Antibody substitutions at the surface of a chorismate mutase

The target is chorismate mutase from Nocardiopsis listeri, possibly a single domain of it. The site is a largely helical surface, rich in charged side chains, with an adjoining loop. The binder is an antibody Fv.

Target sequence: MHDHRIPPRNDDHIARLRGRIDVLDAELADLLERRALVAAQVQRLKPVGYFAGRDAERERLLVERMAEHAPRLGADRLAAIMDSVISAGLDAAQQEAAR

Starting design: VH: EVQLQQSGPVLVKPGASVKISCKASGYDVNDYSMHWVRQSNGKSLEWIGRIRFSEGSTSYKHNFKDKASLTVDKSSSTAYMELHSLTSEDSAVYYCARNDLEYWGQGTTLTVSS VL: QAVVTQESALTTSPGETVTLTCRSSTGAVTTSNFANWVQEKPDHLFTGLIAGTSYRLPGVPARFSGSLIGDKAALTITGAQTEDEAIYFCALFISTHWVFGGGTKLTVL

All structures, and all verdicts on whether a change strengthens, weakens or preserves binding, come from computation rather than measurement. Numbering is sequential along each chain, not by an antibody scheme. Binder residues are labelled heavy-chain or light-chain, and unlabelled residues are the target's. Each step is compared with the baseline, the best design so far.

In step 1, heavy-chain N99I likely makes a much looser binder. The asparagine, in CDR-H3, hydrogen-bonds to D55 and lies against E57, and the variant has no reliable modelled pose. A branched hydrocarbon is plausibly a poor neighbour for these carboxylates.

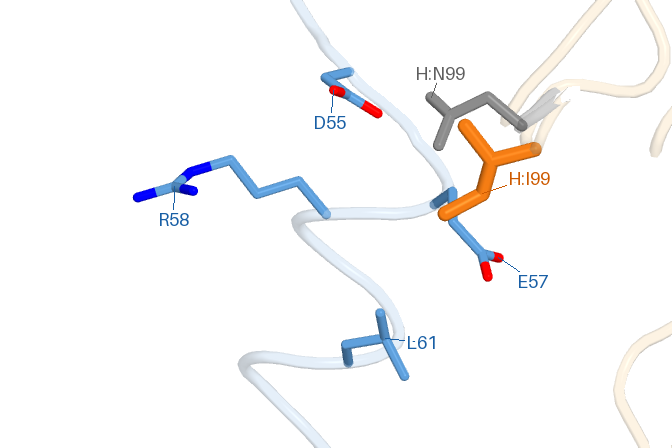
Heavy-chain N99I overlaid on the baseline pose near D55 and E57, with the old side chain gray, the new one orange and target residues blue. Dashes in these pictures mark polar contacts in a single prediction; some don't hold up in repeat predictions, and the text doesn't count them.

In step 2, heavy-chain N99S is a large predicted loss for binding, again without a dependable pose. Serine is polar but shorter, and may fail to reach D55 in an interface with little other support. The starting design remains the baseline.

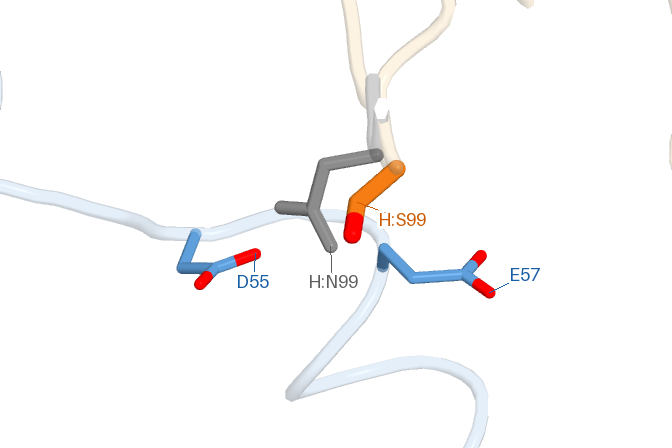
Heavy-chain N99S overlaid on the baseline pose near D55 and E57.

In step 3, the light-chain Y55F substitution is predicted to enhance affinity. This CDR-L2 residue gives up its hydrogen bond to R54 but still rests against it, and now also meets A56 and E59, while light-chain P58 loses contact with Y50. Removing the hydroxyl may let the ring settle more closely. The variant becomes the baseline.

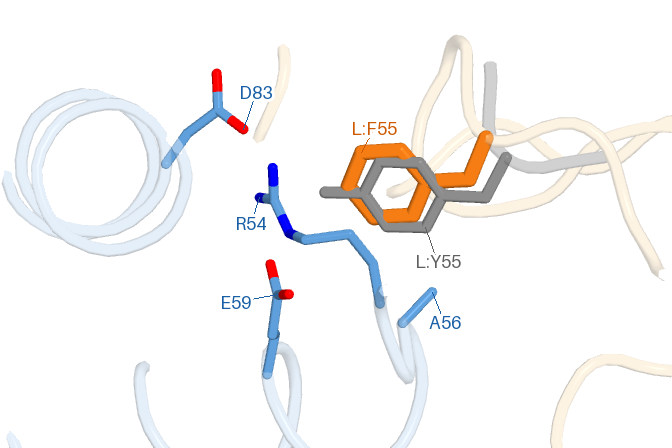
Light-chain Y55F with R54, A56 and E59.

In step 4, the heavy-chain N99L/D100F variant is judged computationally to bind far worse, and cannot be placed with confidence. Aspartate at heavy-chain 100 sits unfavorably near D55 but hydrogen-bonds to the backbone of A56 and E57. Neither new side chain can form hydrogen bonds, which may explain the loss, although their effects are not separable.

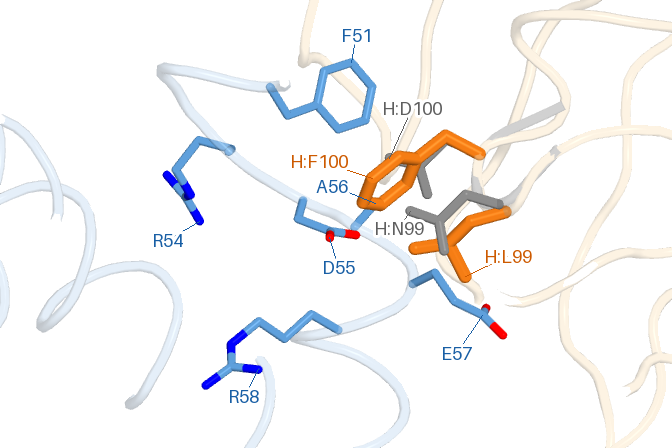
Heavy-chain N99L/D100F overlaid on the baseline pose near D55, A56 and E57.

In step 5, light-chain F34Y/F93W likely gives a tighter binder. Both residues, in CDR-L1 and CDR-L3, stay against R60, while light-chain Y34 and F55 lose contact with E59. Larger, more polar rings may suit the arginine's flat, charged group, but the contacts show no clear gain. Both substitutions are carried forward.

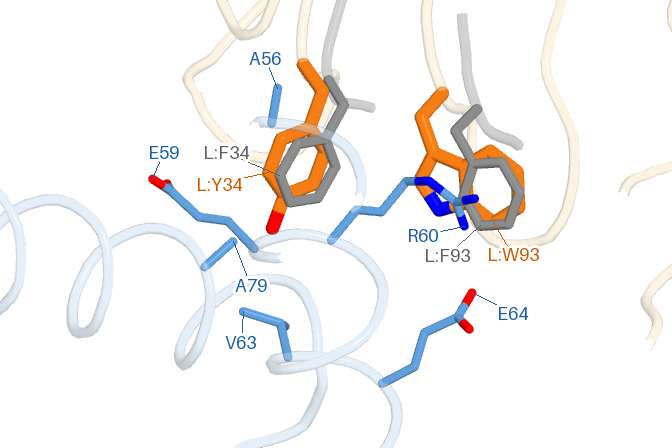
Light-chain F34Y/F93W with E59, R60 and E64.

In step 6, light-chain L57A makes essentially no predicted difference to binding. The leucine has no stable contact, whereas the alanine meets F51. Heavy-chain N99 and D100 gain hydrogen bonds to Y50, and the latter also touches F51. The smaller side chain seems to admit the target's loop, without net benefit, and the baseline is unchanged.

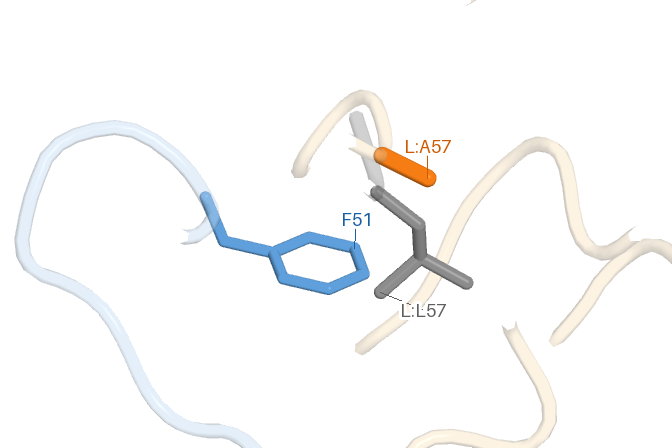
Light-chain L57A with F51.

In step 7, heavy-chain D100N with light-chain S32Y/L57A is predicted to enhance affinity. Heavy-chain N100 keeps the backbone bonds to A56 and E57, replaces the repulsion from D55 with a hydrogen bond, and engages Y50 and F51. Where the CDR-L1 serine touches only D76, light-chain Y32 spans V63, E64, A75, D76 and A79 and hydrogen-bonds to E64. Light-chain A57 again meets F51, heavy-chain N99 and E102 bond to Y50, and the latter also contacts F51. Charge relief and broader packing are both plausible causes, but neither is isolated. All three substitutions enter the baseline.

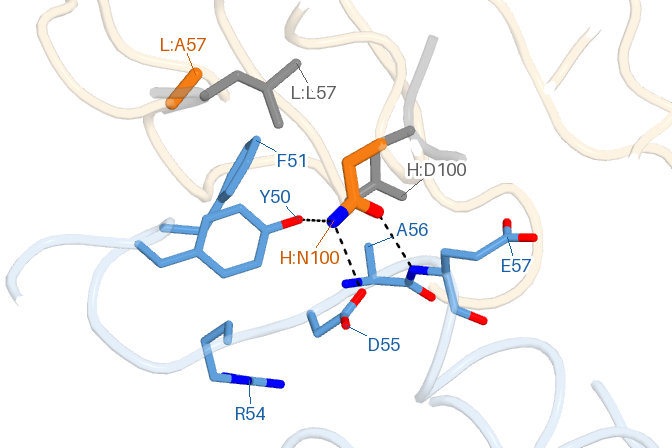
Heavy-chain D100N and light-chain L57A with Y50, F51, D55, A56 and E57.

In step 8, the variant combining heavy-chain R50L/N100H with light-chain T31V has far worse predicted binding and no trustworthy pose. It removes a like-charge pairing with R60, but also alters the amide that bonds to Y50 and D55 and the threonine lying on A79, A80 and D83. Histidine may fit the amide's niche poorly, though any of the three could be responsible.

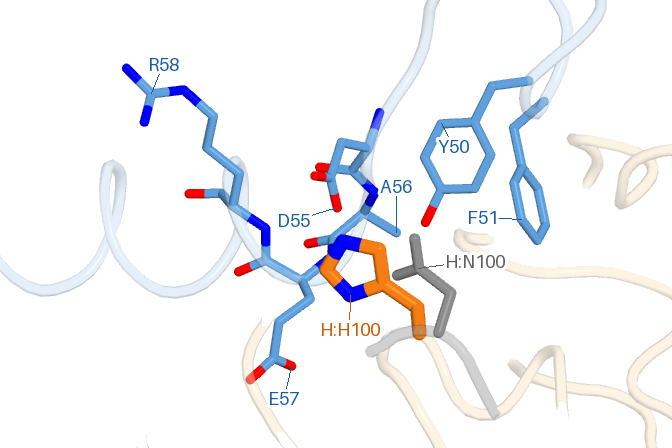
Heavy-chain N100H overlaid on the baseline pose near Y50, F51, D55, A56 and E57.

In step 9, heavy-chain R52K/N99S with light-chain T31M likely leaves the binder neither tighter nor looser. The lysine only grazes L61, as the arginine does, and the methionine keeps the threonine's partners. The serine loses the bonds to Y50 and D55. Contacts also lapse between heavy-chain S33 and E57, heavy-chain N100 and the A56 backbone, and light-chain W93 and E64, without evident cost.

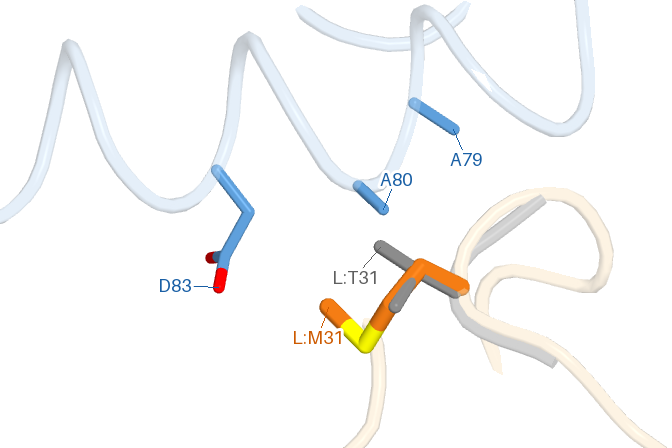
Light-chain T31M with A79, A80 and D83.

In step 10, heavy-chain R52K with light-chain R56K is, by prediction, immaterial to binding. These positions only brush L61 and F51, respectively, before and after. Both exchanges preserve charge at the margin of the interface.

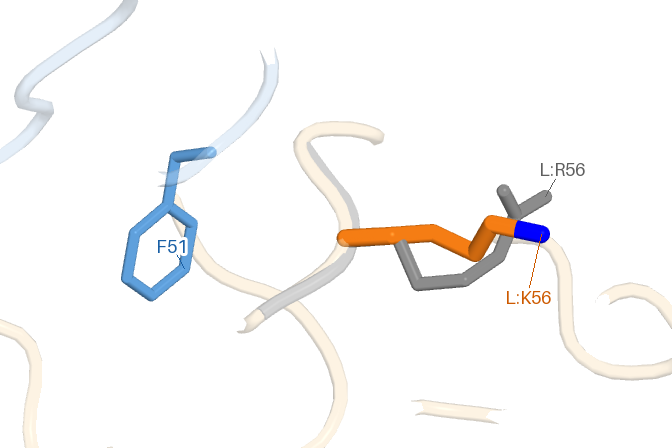
Light-chain R56K with F51.

In step 11, the heavy-chain N99S substitution alone is predicted to be neutral. The bonds to Y50 and D55 disappear and E57 is scarcely touched, while heavy-chain S33 loses its packing on E57 and heavy-chain N100 its bond to the A56 backbone. The contrast with step 2 suggests that the enlarged interface, in which heavy-chain N100 also bonds to D55, depends less on this asparagine.

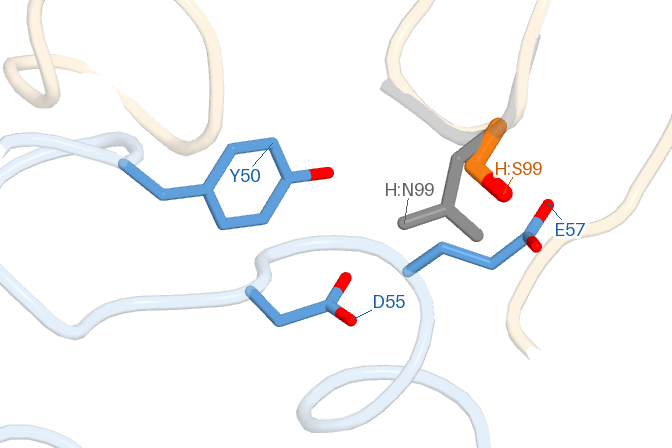
Heavy-chain N99S with Y50, D55 and E57.

In step 12, the variant carrying heavy-chain R50Y/E102V and light-chain F55Y is computed to bind far worse, with no credible pose. Valine cannot reproduce the glutamate's bond to Y50, and light-chain 55 regains the hydroxyl disfavored in step 3. Heavy-chain R50 is also replaced, as in step 8, so its proximity to R60 is not necessarily a reason to change it. No single cause can be assigned.

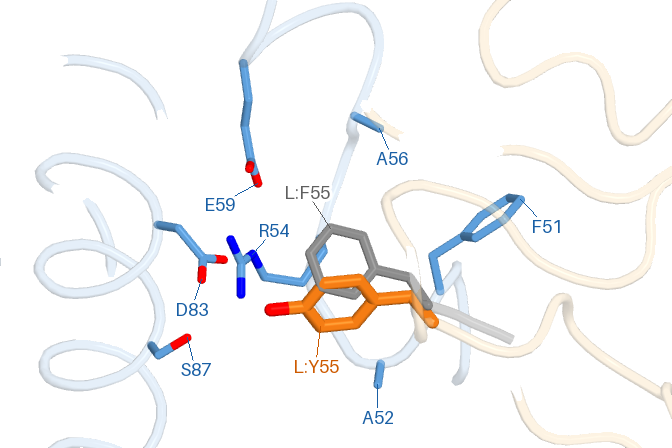
Light-chain F55Y overlaid on the baseline pose near F51, R54 and A56.

In step 13, light-chain F55L likely leaves binding about as tight as the baseline's. Leucine retains contact with F51 and R54 and loses A56. The position appears to need nonpolar bulk more than an aromatic ring. The phenylalanine stays.

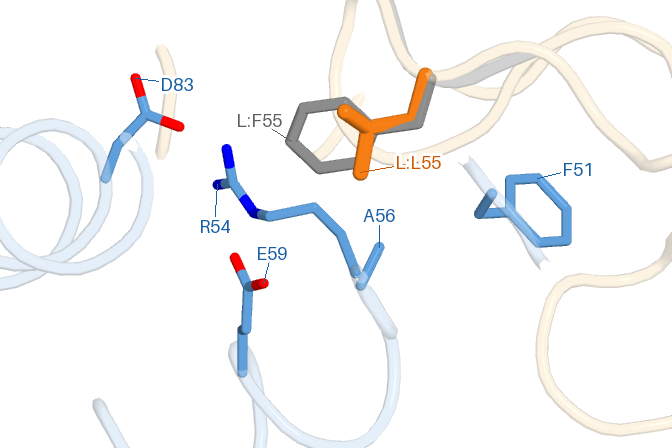
Light-chain F55L with F51, R54 and A56.

In step 14, heavy-chain M34I/R52K amounts to no predicted change in binding. Neither residue at heavy-chain 34 holds a target contact, and the lysine again skims L61. Heavy-chain S33 loses its packing on E57, heavy-chain N99 its bond to Y50 and heavy-chain N100 its bond to the A56 backbone, so these appear dispensable here.

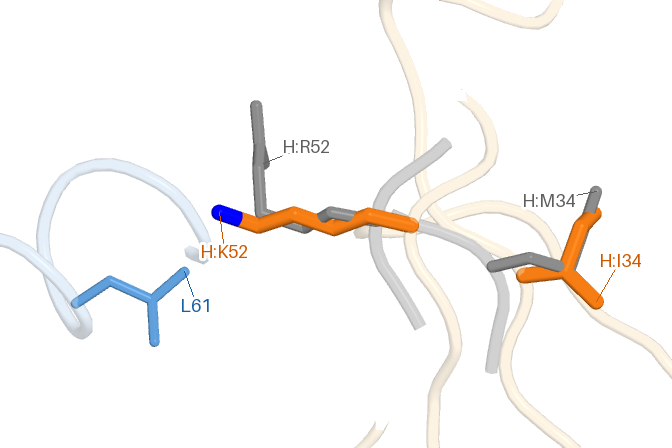
Heavy-chain M34I/R52K with L61.

In step 15, heavy-chain S54D/N99S with light-chain T31M is expected to be neutral for affinity. Heavy-chain 54 stays clear of the target, and the methionine again covers A79, A80 and D83. Heavy-chain S99 trades the bonds to Y50 and D55 for one to E57, and the neighbouring contacts lost in step 9 lapse again.

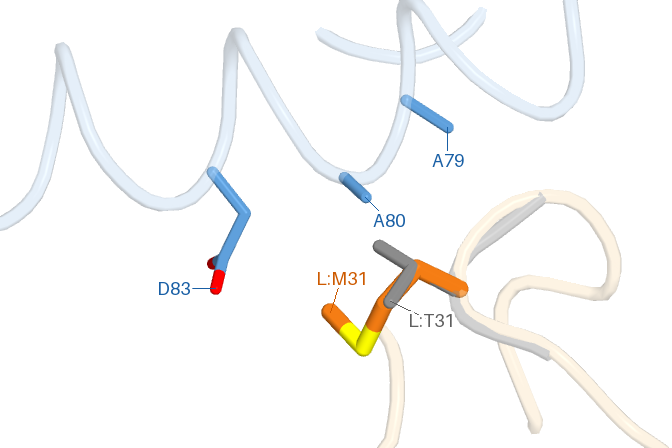
Light-chain T31M with A79, A80 and D83.

In step 16, the variant with heavy-chain N99D and light-chain Y32K/W93I is judged far worse in predicted binding, and its pose is unresolved. It brings a negative charge toward D55 and E57 and removes two rings that hydrogen-bond to E64, including the tryptophan against R60. Repulsion and lost packing may both contribute.

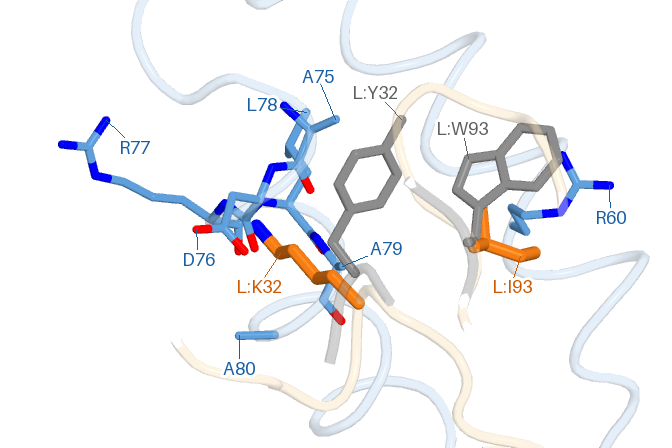
Light-chain Y32K/W93I overlaid on the baseline pose near R60, A75, D76 and A79.

In step 17, light-chain Y34N likely makes a much looser binder, for which no reliable pose emerges. The baseline tyrosine lies against E59 and R60. Since phenylalanine also supports a modelled complex, the probable deficit is the ring surface, which a short amide cannot supply.

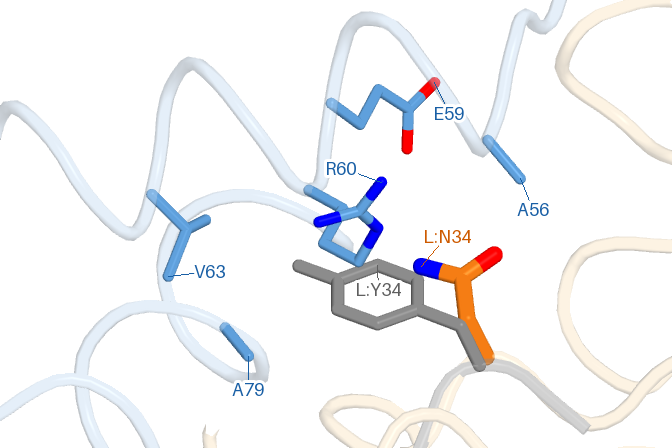
Light-chain Y34N overlaid on the baseline pose near E59 and R60.

In step 18, light-chain Y32R is a predicted loss for binding. Arginine forms a salt bridge with D76 and keeps A75 and A79, but gives up V63 and E64. Light-chain T31 also loses A79, A80 and D83. The charge pair apparently does not repay the lost coverage.

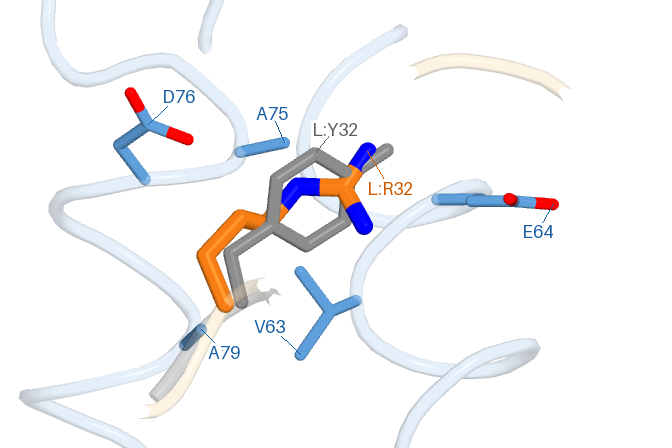
Light-chain Y32R with V63, E64, A75, D76 and A79.

The best design is that of step 7, carrying heavy-chain D100N and light-chain S32Y/F34Y/Y55F/L57A/F93W. It has a confidently modelled interface and is predicted to bind far better than the start.

Final design: VH: EVQLQQSGPVLVKPGASVKISCKASGYDVNDYSMHWVRQSNGKSLEWIGRIRFSEGSTSYKHNFKDKASLTVDKSSSTAYMELHSLTSEDSAVYYCARNNLEYWGQGTTLTVSS VL: QAVVTQESALTTSPGETVTLTCRSSTGAVTTYNYANWVQEKPDHLFTGLIAGTSFRAPGVPARFSGSLIGDKAALTITGAQTEDEAIYFCALWISTHWVFGGGTKLTVL

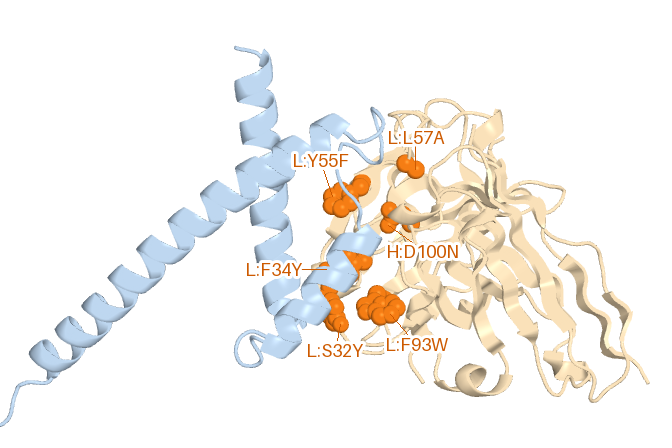
The final complex, with the target pale blue, the binder pale orange and side chains that differ from the start as orange spheres.

Against this target, the predictions favor neutral hydrogen-bonding side chains facing D55 and E57: asparagine at heavy-chain 100, and asparagine at heavy-chain 99, where serine suffices only in the improved interface. Heavy-chain E102 and a small residue at light-chain 57 accompany engagement of Y50 and F51. Along the helices, they favor tyrosine at light-chain 32 and 34 and tryptophan at light-chain 93, covering R60, E64 and the patch around A79. Light-chain 55 suits phenylalanine or leucine, while heavy-chain 52 and light-chain 31 tolerate the lysine and methionine tried there. The predictions argue against hydrophobic side chains at heavy-chain 99, a hydroxyl at light-chain 55, and exchanging the CDR-L1 rings for short or charged residues. Less certainly, because these changes occur only in combinations, they also disfavor acidic residues beside D55 and replacement of heavy-chain R50.